# Reading a nanobody interface on a Pseudomonas ABM domain protein

A phenylalanine on one of the target's helices offers a binder an aromatic surface to wrap around. The target is an ABM domain-containing protein from Pseudomonas, and its site spans this helical patch and the neighbouring strands. The binder is a 116-residue nanobody (VHH), numbered sequentially rather than by an antibody scheme.

Target sequence: MAIRRPLEHQLLIQSRPGHEAALAELLDRLISAAHQLPGCQSYEVQLPATTSDVWRLRGRWADSASLEAYLELPEQHLLGEIFERHALSLQACIDEAPSLGHTYREAS

Starting design: QVQLQESGGGLVQAGGSLRLSCVASGRPVEDLNIVWFRQAPGKERKFVAAILRLTKVYAESVKGRFTISRDNAKNTVHLQMNSLKPEDTAVYYCHSKNIELGPDYWGKGTQVTVSS

The two are predicted to dock like this:
């Protein structure tokens, strides 16, 4: 029996200098498709700070099946164009999603 | 520290197949983002395919012909290259980077030569 737990998927993109507008356009298409999936609990984009070239996309997915649906979207092919033309690197992370609003419990 | 070692290159006729391997050490391969790049003589290093945790990403020129996969038991990523063309001739490099905190890790490369 699988325990259904929310998952956080992050995509980290190191942009090529001067390619920020092109990257943003392609990411908007992927993010728009992600938001339409029933299992998308949230999706955040952290733009690079002034001293950084790293974009961070964070999606919270209800369970592994929901994340799989996102990873199988046709729009995922845009990552190939992004990597070929607009990014120096791509990295993904998958973790159990952080507890929402929970008070930290002390061990004693 | 992560170390990466490629193997499986060689000479093959057009239409043939090769299977490249990238053996990782230092960390479990399932915790790494592994990218294949290739570099033809006199050209820039170009993205080929990546396995980013659960996501597989391909350059347009190799989509449908190349397949990336991961074997956690052997701590290895494979690039299965089918329907090879002379333009696939290059040195192929395995690469991993932790964008937040880590240095780039590169293999030494493996030569693939596709004759017509």
């Amino acid at each position: 029996m699988a325990i259904r737990r929310p998952l956080e998927h992050q995509l980290l993109i190191q942009s090529r200098p001067g390619h920020e507008a092109a990257l943003a356009e392609l990411l908007d298409r992927l993010i728009s498709a992600a938001h339409q999936l029933p299992g998308c609990q949230s999706y955040e984009v952290q733009l690079p700070a002034t001293t950084s070239d790293v974009w961070r996309l964070r999606g919270r997915w209800a369970d592994s099946a929901s994340l799989e649906a996102y990873l199988e979207l046709p729009e995922q092919h845009l990552l190939g164009e992004i990597f070929e033309r607009h990014a120096l690197s791509l990295q993904a992370c998958i973790d159990e999603a952080p507890s929402l609003g929970h008070t930290y419990r002390e061990a004693s | 520290q992560v170390q990466l070692q490629e193997s499986g290159g060689g000479l093959v006729q057009a239409g043939g197949s090769l299977r490249l391997s990238c053996v990782a050490s230092g960390r479990p391969v399932e915790d790494l983002n592994i990218v294949w790049f290739r570099q033809a003589p006199g050209k820039e290093r170009k993205f080929v395919a990546a396995i980013l945790r659960l996501t597989k990403v391909y350059a347009e020129s190799v989509k449908g012909r190349f397949t990336i996969s991961r074997d956690n038991a052997k701590n290895t990523v494979h690039l299965q290259m089918n329907s090879l063309k002379p333009e696939d001739t290059a040195v192929y490099y395995c690469h991993s980077k932790n964008i937040e905190l880590g240095p780039d890790y590169w293999g030494k490369g493996t030569q693939v030569t596709v004759s017509s």

At the start, binder V35, F37 and F47 gather around that phenylalanine, target F83. CDR2 reaches both helix and strand, while CDR1 and CDR3 meet the strand around target Q91. Each candidate adds one mutation to the best design so far, initially this starting design. Every structure and effect described here is computed, not measured.

## 1. K to Y at position 97

Binder K97, in CDR3, only grazes target Q14, S89 and Q91. The tyrosine variant is predicted to be a much weaker binder than the starting design. It has no reliable pose, so its contacts are unknown. A rigid ring may be harder than a flexible lysine to accommodate in this particular design.

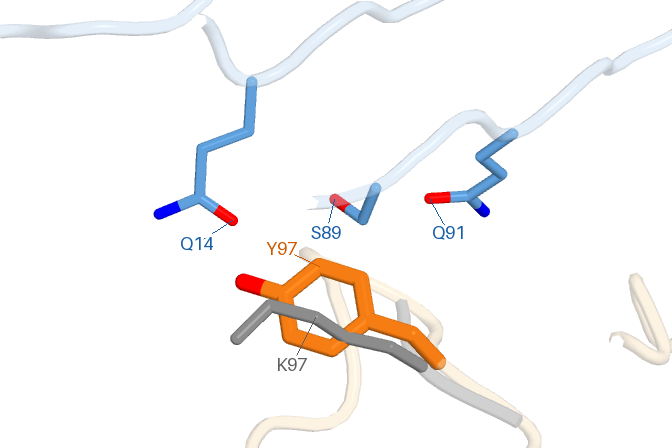
K to Y at position 97, laid onto the earlier pose near target Q14, S89 and Q91, with the old side chain gray, the new one orange and target residues blue. Only one of the repeated predictions is pictured each time, with dashes for its possible hydrogen bonds; some don't hold up in repeat predictions, and the text doesn't count them.

## 2. E to L at position 100

Binder E100, in CDR3, rests against target L12 and forms a salt bridge with target R56. If the binder takes on leucine here, its engagement will likely be severely impaired. The model cannot place the variant with confidence. Leucine could suit L12, but it cannot pair with arginine, and losing that charge pair is the probable cost.

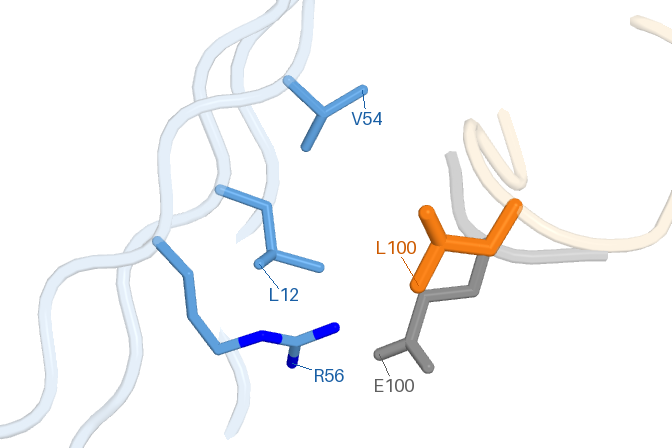
E to L at position 100, laid onto the earlier pose near target L12, V54 and R56.

## 3. L to I at position 54

Binder L54, in CDR2, lies against target L71 and I94, bridging helix and strand. The isoleucine variant is predicted to bind far less strongly than the best design so far, and no dependable pose emerges. Both side chains are hydrophobic and equal in size, so shape is the likely issue: isoleucine branches closer to the backbone, which may disturb the loop or its fit.

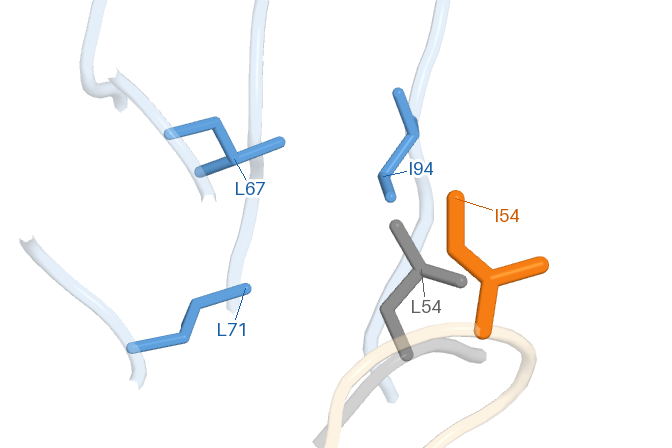
L to I at position 54, with target L67, L71 and I94.

## 4. A to E at position 50

Binder A50, in CDR2, lightly touches target F83. With glutamate, predicted binding moves sharply downward, and the pose becomes uncertain. The mutation presumably brings a polar, charged group into the hydrophobic surroundings of F83, where it would shed water without finding a partner.

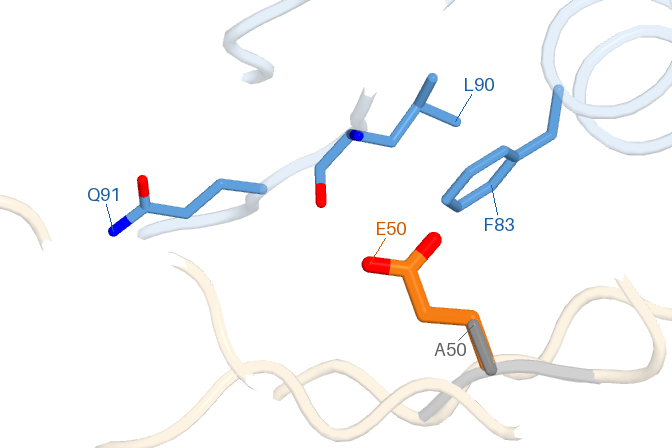
A to E at position 50, laid onto the earlier pose near target F83, L90 and Q91.

## 5. Y to D at position 58

Binder Y58, in CDR2, makes only glancing contact with target G80. Engineered into the best design so far, aspartate greatly loosens predicted binding and leaves no trustworthy pose. So small a contact does not explain the loss. The tyrosine may instead support the nanobody's own structure.

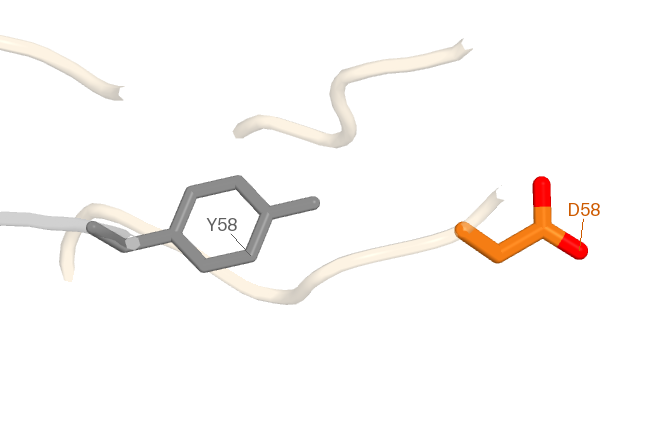
Y to D at position 58, laid onto the earlier pose, with no target residue close enough to draw.

## 6. L to F at position 52

Binder L52, in CDR2, sits against target L90. According to the structural model, phenylalanine decreases binding by a large margin. The ring keeps L90 and also reaches target F83 and A92, so the new contacts alone do not account for the result. Its bulk may crowd a space that leucine already fills well.

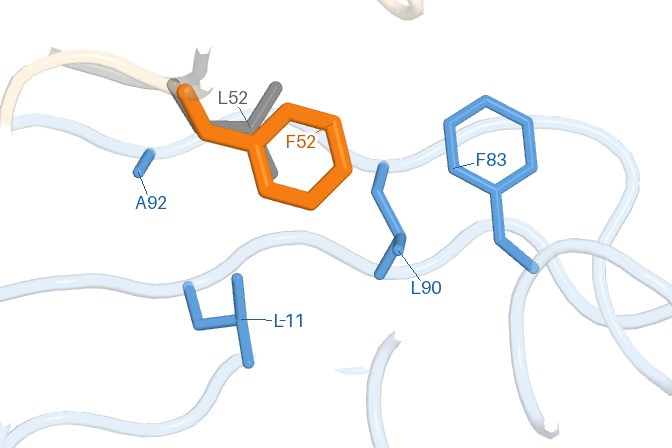
L to F at position 52, with target L11, F83, L90 and A92.

## 7. A to S at position 50

This candidate returns to binder A50, at the edge of target F83. The serine variant is predicted to be a far weaker binder than the best design so far, with no settled pose. Serine adds only a hydroxyl, yet it fares poorly, as glutamate does. Together they suggest that this spot tolerates little added polarity or volume.

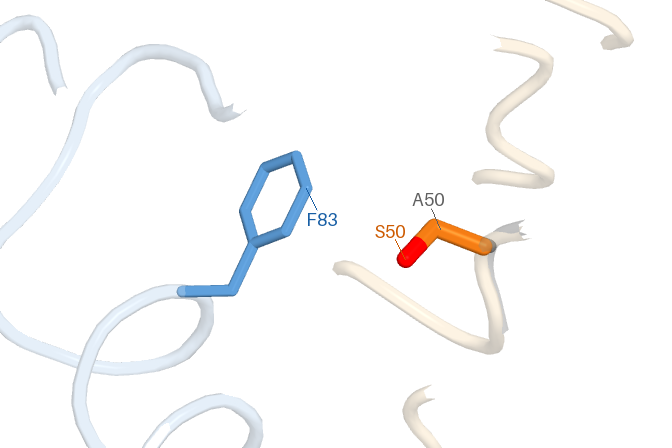
A to S at position 50, laid onto the earlier pose near target F83.

## 8. R to A at position 53

Binder R53, in CDR2, leans on target A92. If the binder takes on alanine, its engagement will likely be enhanced, and this candidate becomes the best design so far.

A53 keeps A92 and adds target I94. CDR3 adjusts too: binder K97 settles against target Q91, binder I99 trades target V54 for C93, and binder L101 picks up V54. A methyl group plausibly suits this nonpolar stretch of strand better than a long charged chain, letting the loops seat more comfortably.

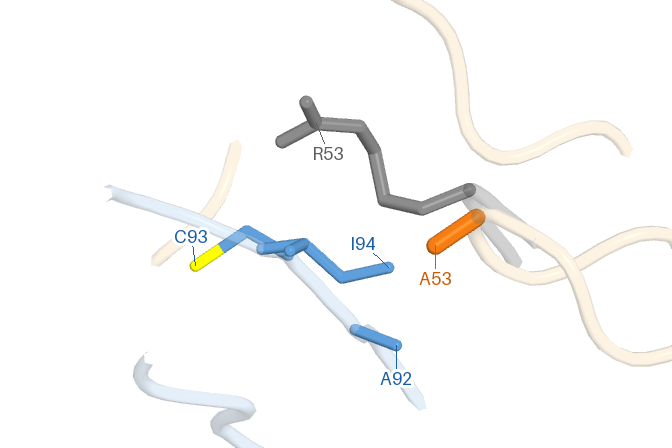
R to A at position 53, with target A92, C93 and I94.

## 9. A to P at position 59

Binder A59, at the end of CDR2, contacts target E84. The proline variant is predicted to bind more strongly than the best design so far and replaces it, carrying A53 along.

P59 still contacts E84, while binder E60 loses a backbone hydrogen bond to E84 and binder L101 leaves target V54. These changes do not explain the gain. Proline restricts the backbone and may hold this segment in a shape that suits the helix.

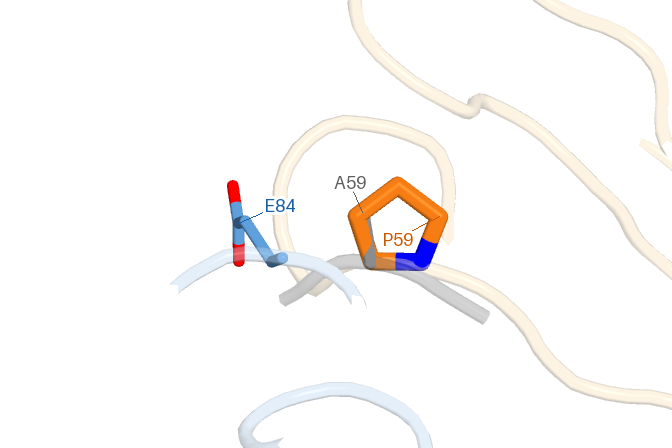
A to P at position 59, with target E84.

## 10. K to Y at position 97

In the design carrying A53 and P59, binder K97 lies against target Q91 and makes a backbone hydrogen bond to it. With tyrosine, predicted binding moves neither clearly up nor down, and the lysine stays.

Y97 contacts target S89 and L90 and hydrogen bonds to the L90 backbone. Binder A50 gains contact with target F83, and binder I99 with L90. These gains may simply offset the lost hold on Q91. The same mutation is very costly in candidate 1, so its effect appears to depend on the surrounding design.

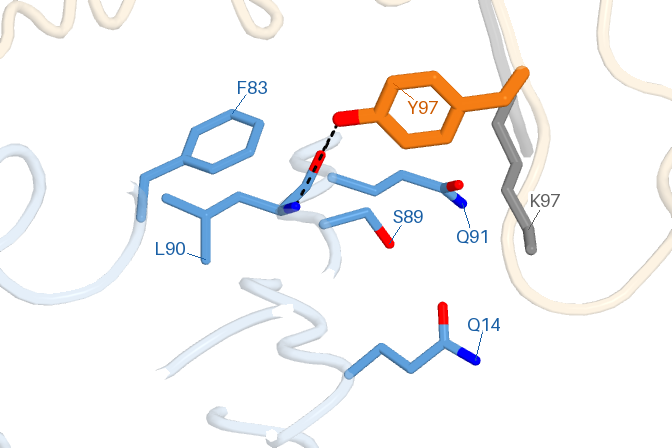
K to Y at position 97, with target Q14, F83, S89, L90 and Q91.

## 11. L to T at position 101

Binder L101, in CDR3, now has no consistent contact with the target. Introducing threonine preserves predicted binding, and the mutation is not carried forward. T101 is similarly disengaged, although binder I99 gains target S89 and L90. This side chain probably contributes little to the interface.

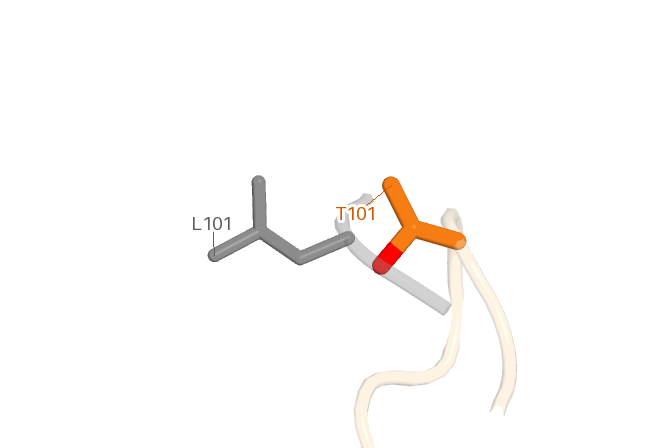
L to T at position 101, with no target residue close enough to draw.

## 12. T to R at position 55

Binder T55, in CDR2, skims target L71, Q76 and L79. According to the structural model, arginine strongly decreases binding.

R55 presses against these same residues and hydrogen bonds to Q76, while binder I99 gains target S89 and L90. The extra contacts give no direct explanation for the loss. Fitting a large, charged side chain between leucines may cost more than the hydrogen bond repays.

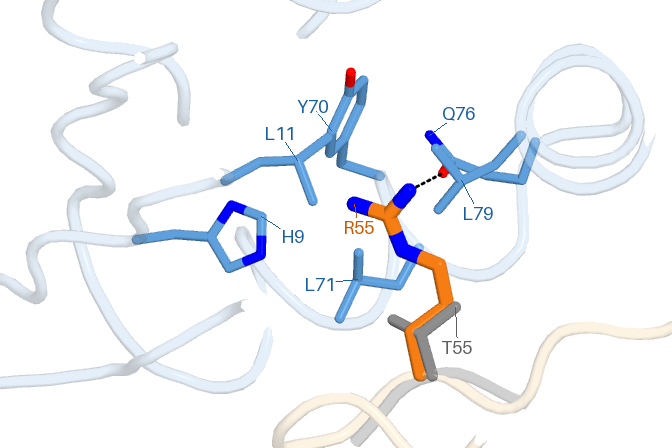
T to R at position 55, with target H9, L11, Y70, L71, Q76 and L79.

## 13. T to A at position 55

Binder T55 is again the starting point, in light contact with target L71, Q76 and L79. The alanine variant is predicted to bind about as well as the best design so far, which keeps its threonine. A55 only brushes L71, and binder E100 loses contact with target L12. Taken with arginine, this suggests that staying small matters more here than threonine's hydroxyl does.

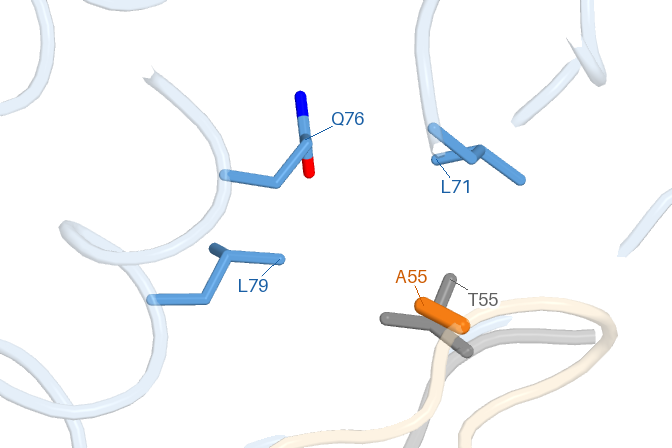
T to A at position 55, with target L71, Q76 and L79.

## 14. N to L at position 33

Binder N33, in CDR1, rests on target Q91 and hydrogen bonds to the backbone of target A92. With leucine in its place, engagement will likely be badly impaired. The model finds no convincing pose. Leucine resembles asparagine in outline but has no amide, so it probably leaves a polar backbone group on the strand without a partner.

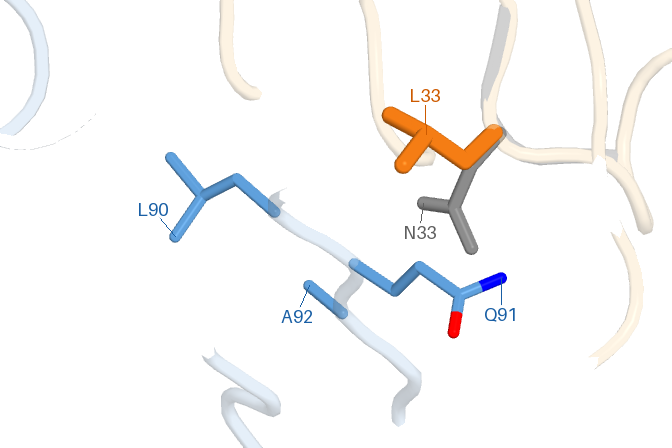
N to L at position 33, laid onto the earlier pose near target L90, Q91 and A92.

## 15. N to M at position 33

This mutation also replaces binder N33, the partner of target Q91 and the A92 backbone. The methionine variant is predicted to bind far less strongly than the best design so far, and its placement is unreliable. Methionine is more flexible than leucine but is also a poor hydrogen bonder, which points to the missing amide as the shared cause.

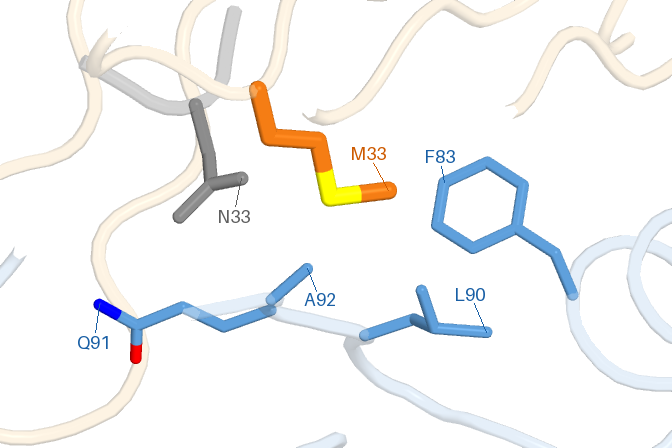
N to M at position 33, with target F83, L90, Q91 and A92.

## 16. N to D at position 98

Binder N98, in CDR3, has only a faint contact with target Q91. Aspartate gives predicted binding no clear push in either direction and is not retained. D98 remains just as marginal, while binder E100 gains packing against target R56 and binder I99 loses its packing against Q91. The position seems peripheral enough to accept a negative charge.

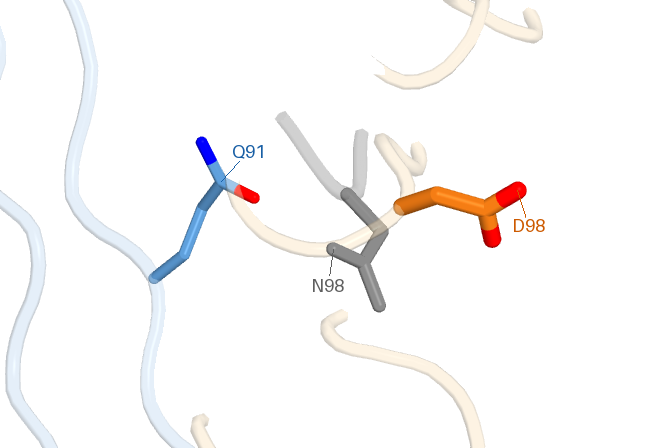
N to D at position 98, with target Q91.

## The best design overall

The best design is candidate 9, which combines R to A at position 53 with A to P at position 59. Its modelled interface is confident, and it is predicted to bind far better than the starting design.

Final design: QVQLQESGGGLVQAGGSLRLSCVASGRPVEDLNIVWFRQAPGKERKFVAAILALTKVYPESVKGRFTISRDNAKNTVHLQMNSLKPEDTAVYYCHSKNIELGPDYWGKGTQVTVSS

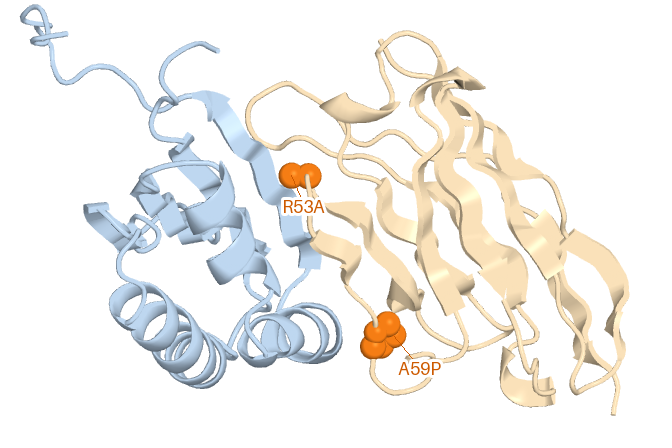
The whole final complex, with the target pale blue, the binder pale orange and the side chains that differ from the start as orange spheres.

## What this target wants from a binder

On the helical side, the predictions favor a hydrophobic cradle for target F83. Binder V35, F37 and F47 provide it, with V57 against target L79, although none of these is varied here. Nearby, the predictions favor alanine at binder position 50 and proline at 59, against target E84.

Across CDR2, they favor closely fitted aliphatic side chains: leucine at 52 for target L90, alanine at 53 for target A92 and I94, and leucine at 54 for target L71 and I94. Position 55 does best with something small.

On the strands, they favor specific polar partners: binder N33 for the backbone of target A92, and binder E100 for target R56. Binder K97 and I99 add backbone hydrogen bonds to target Q91. Positions 98 and 101 tolerate the substitutions tried, while tolerance at 97 depends on context.

The predictions disfavor hydrophobic replacements at 33 and 100, polar groups at 50, an aromatic ring at 52, arginine at 53 or 55, isoleucine at 54 and aspartate in place of Y58. On this surface, added contacts alone are a poor guide to predicted binding.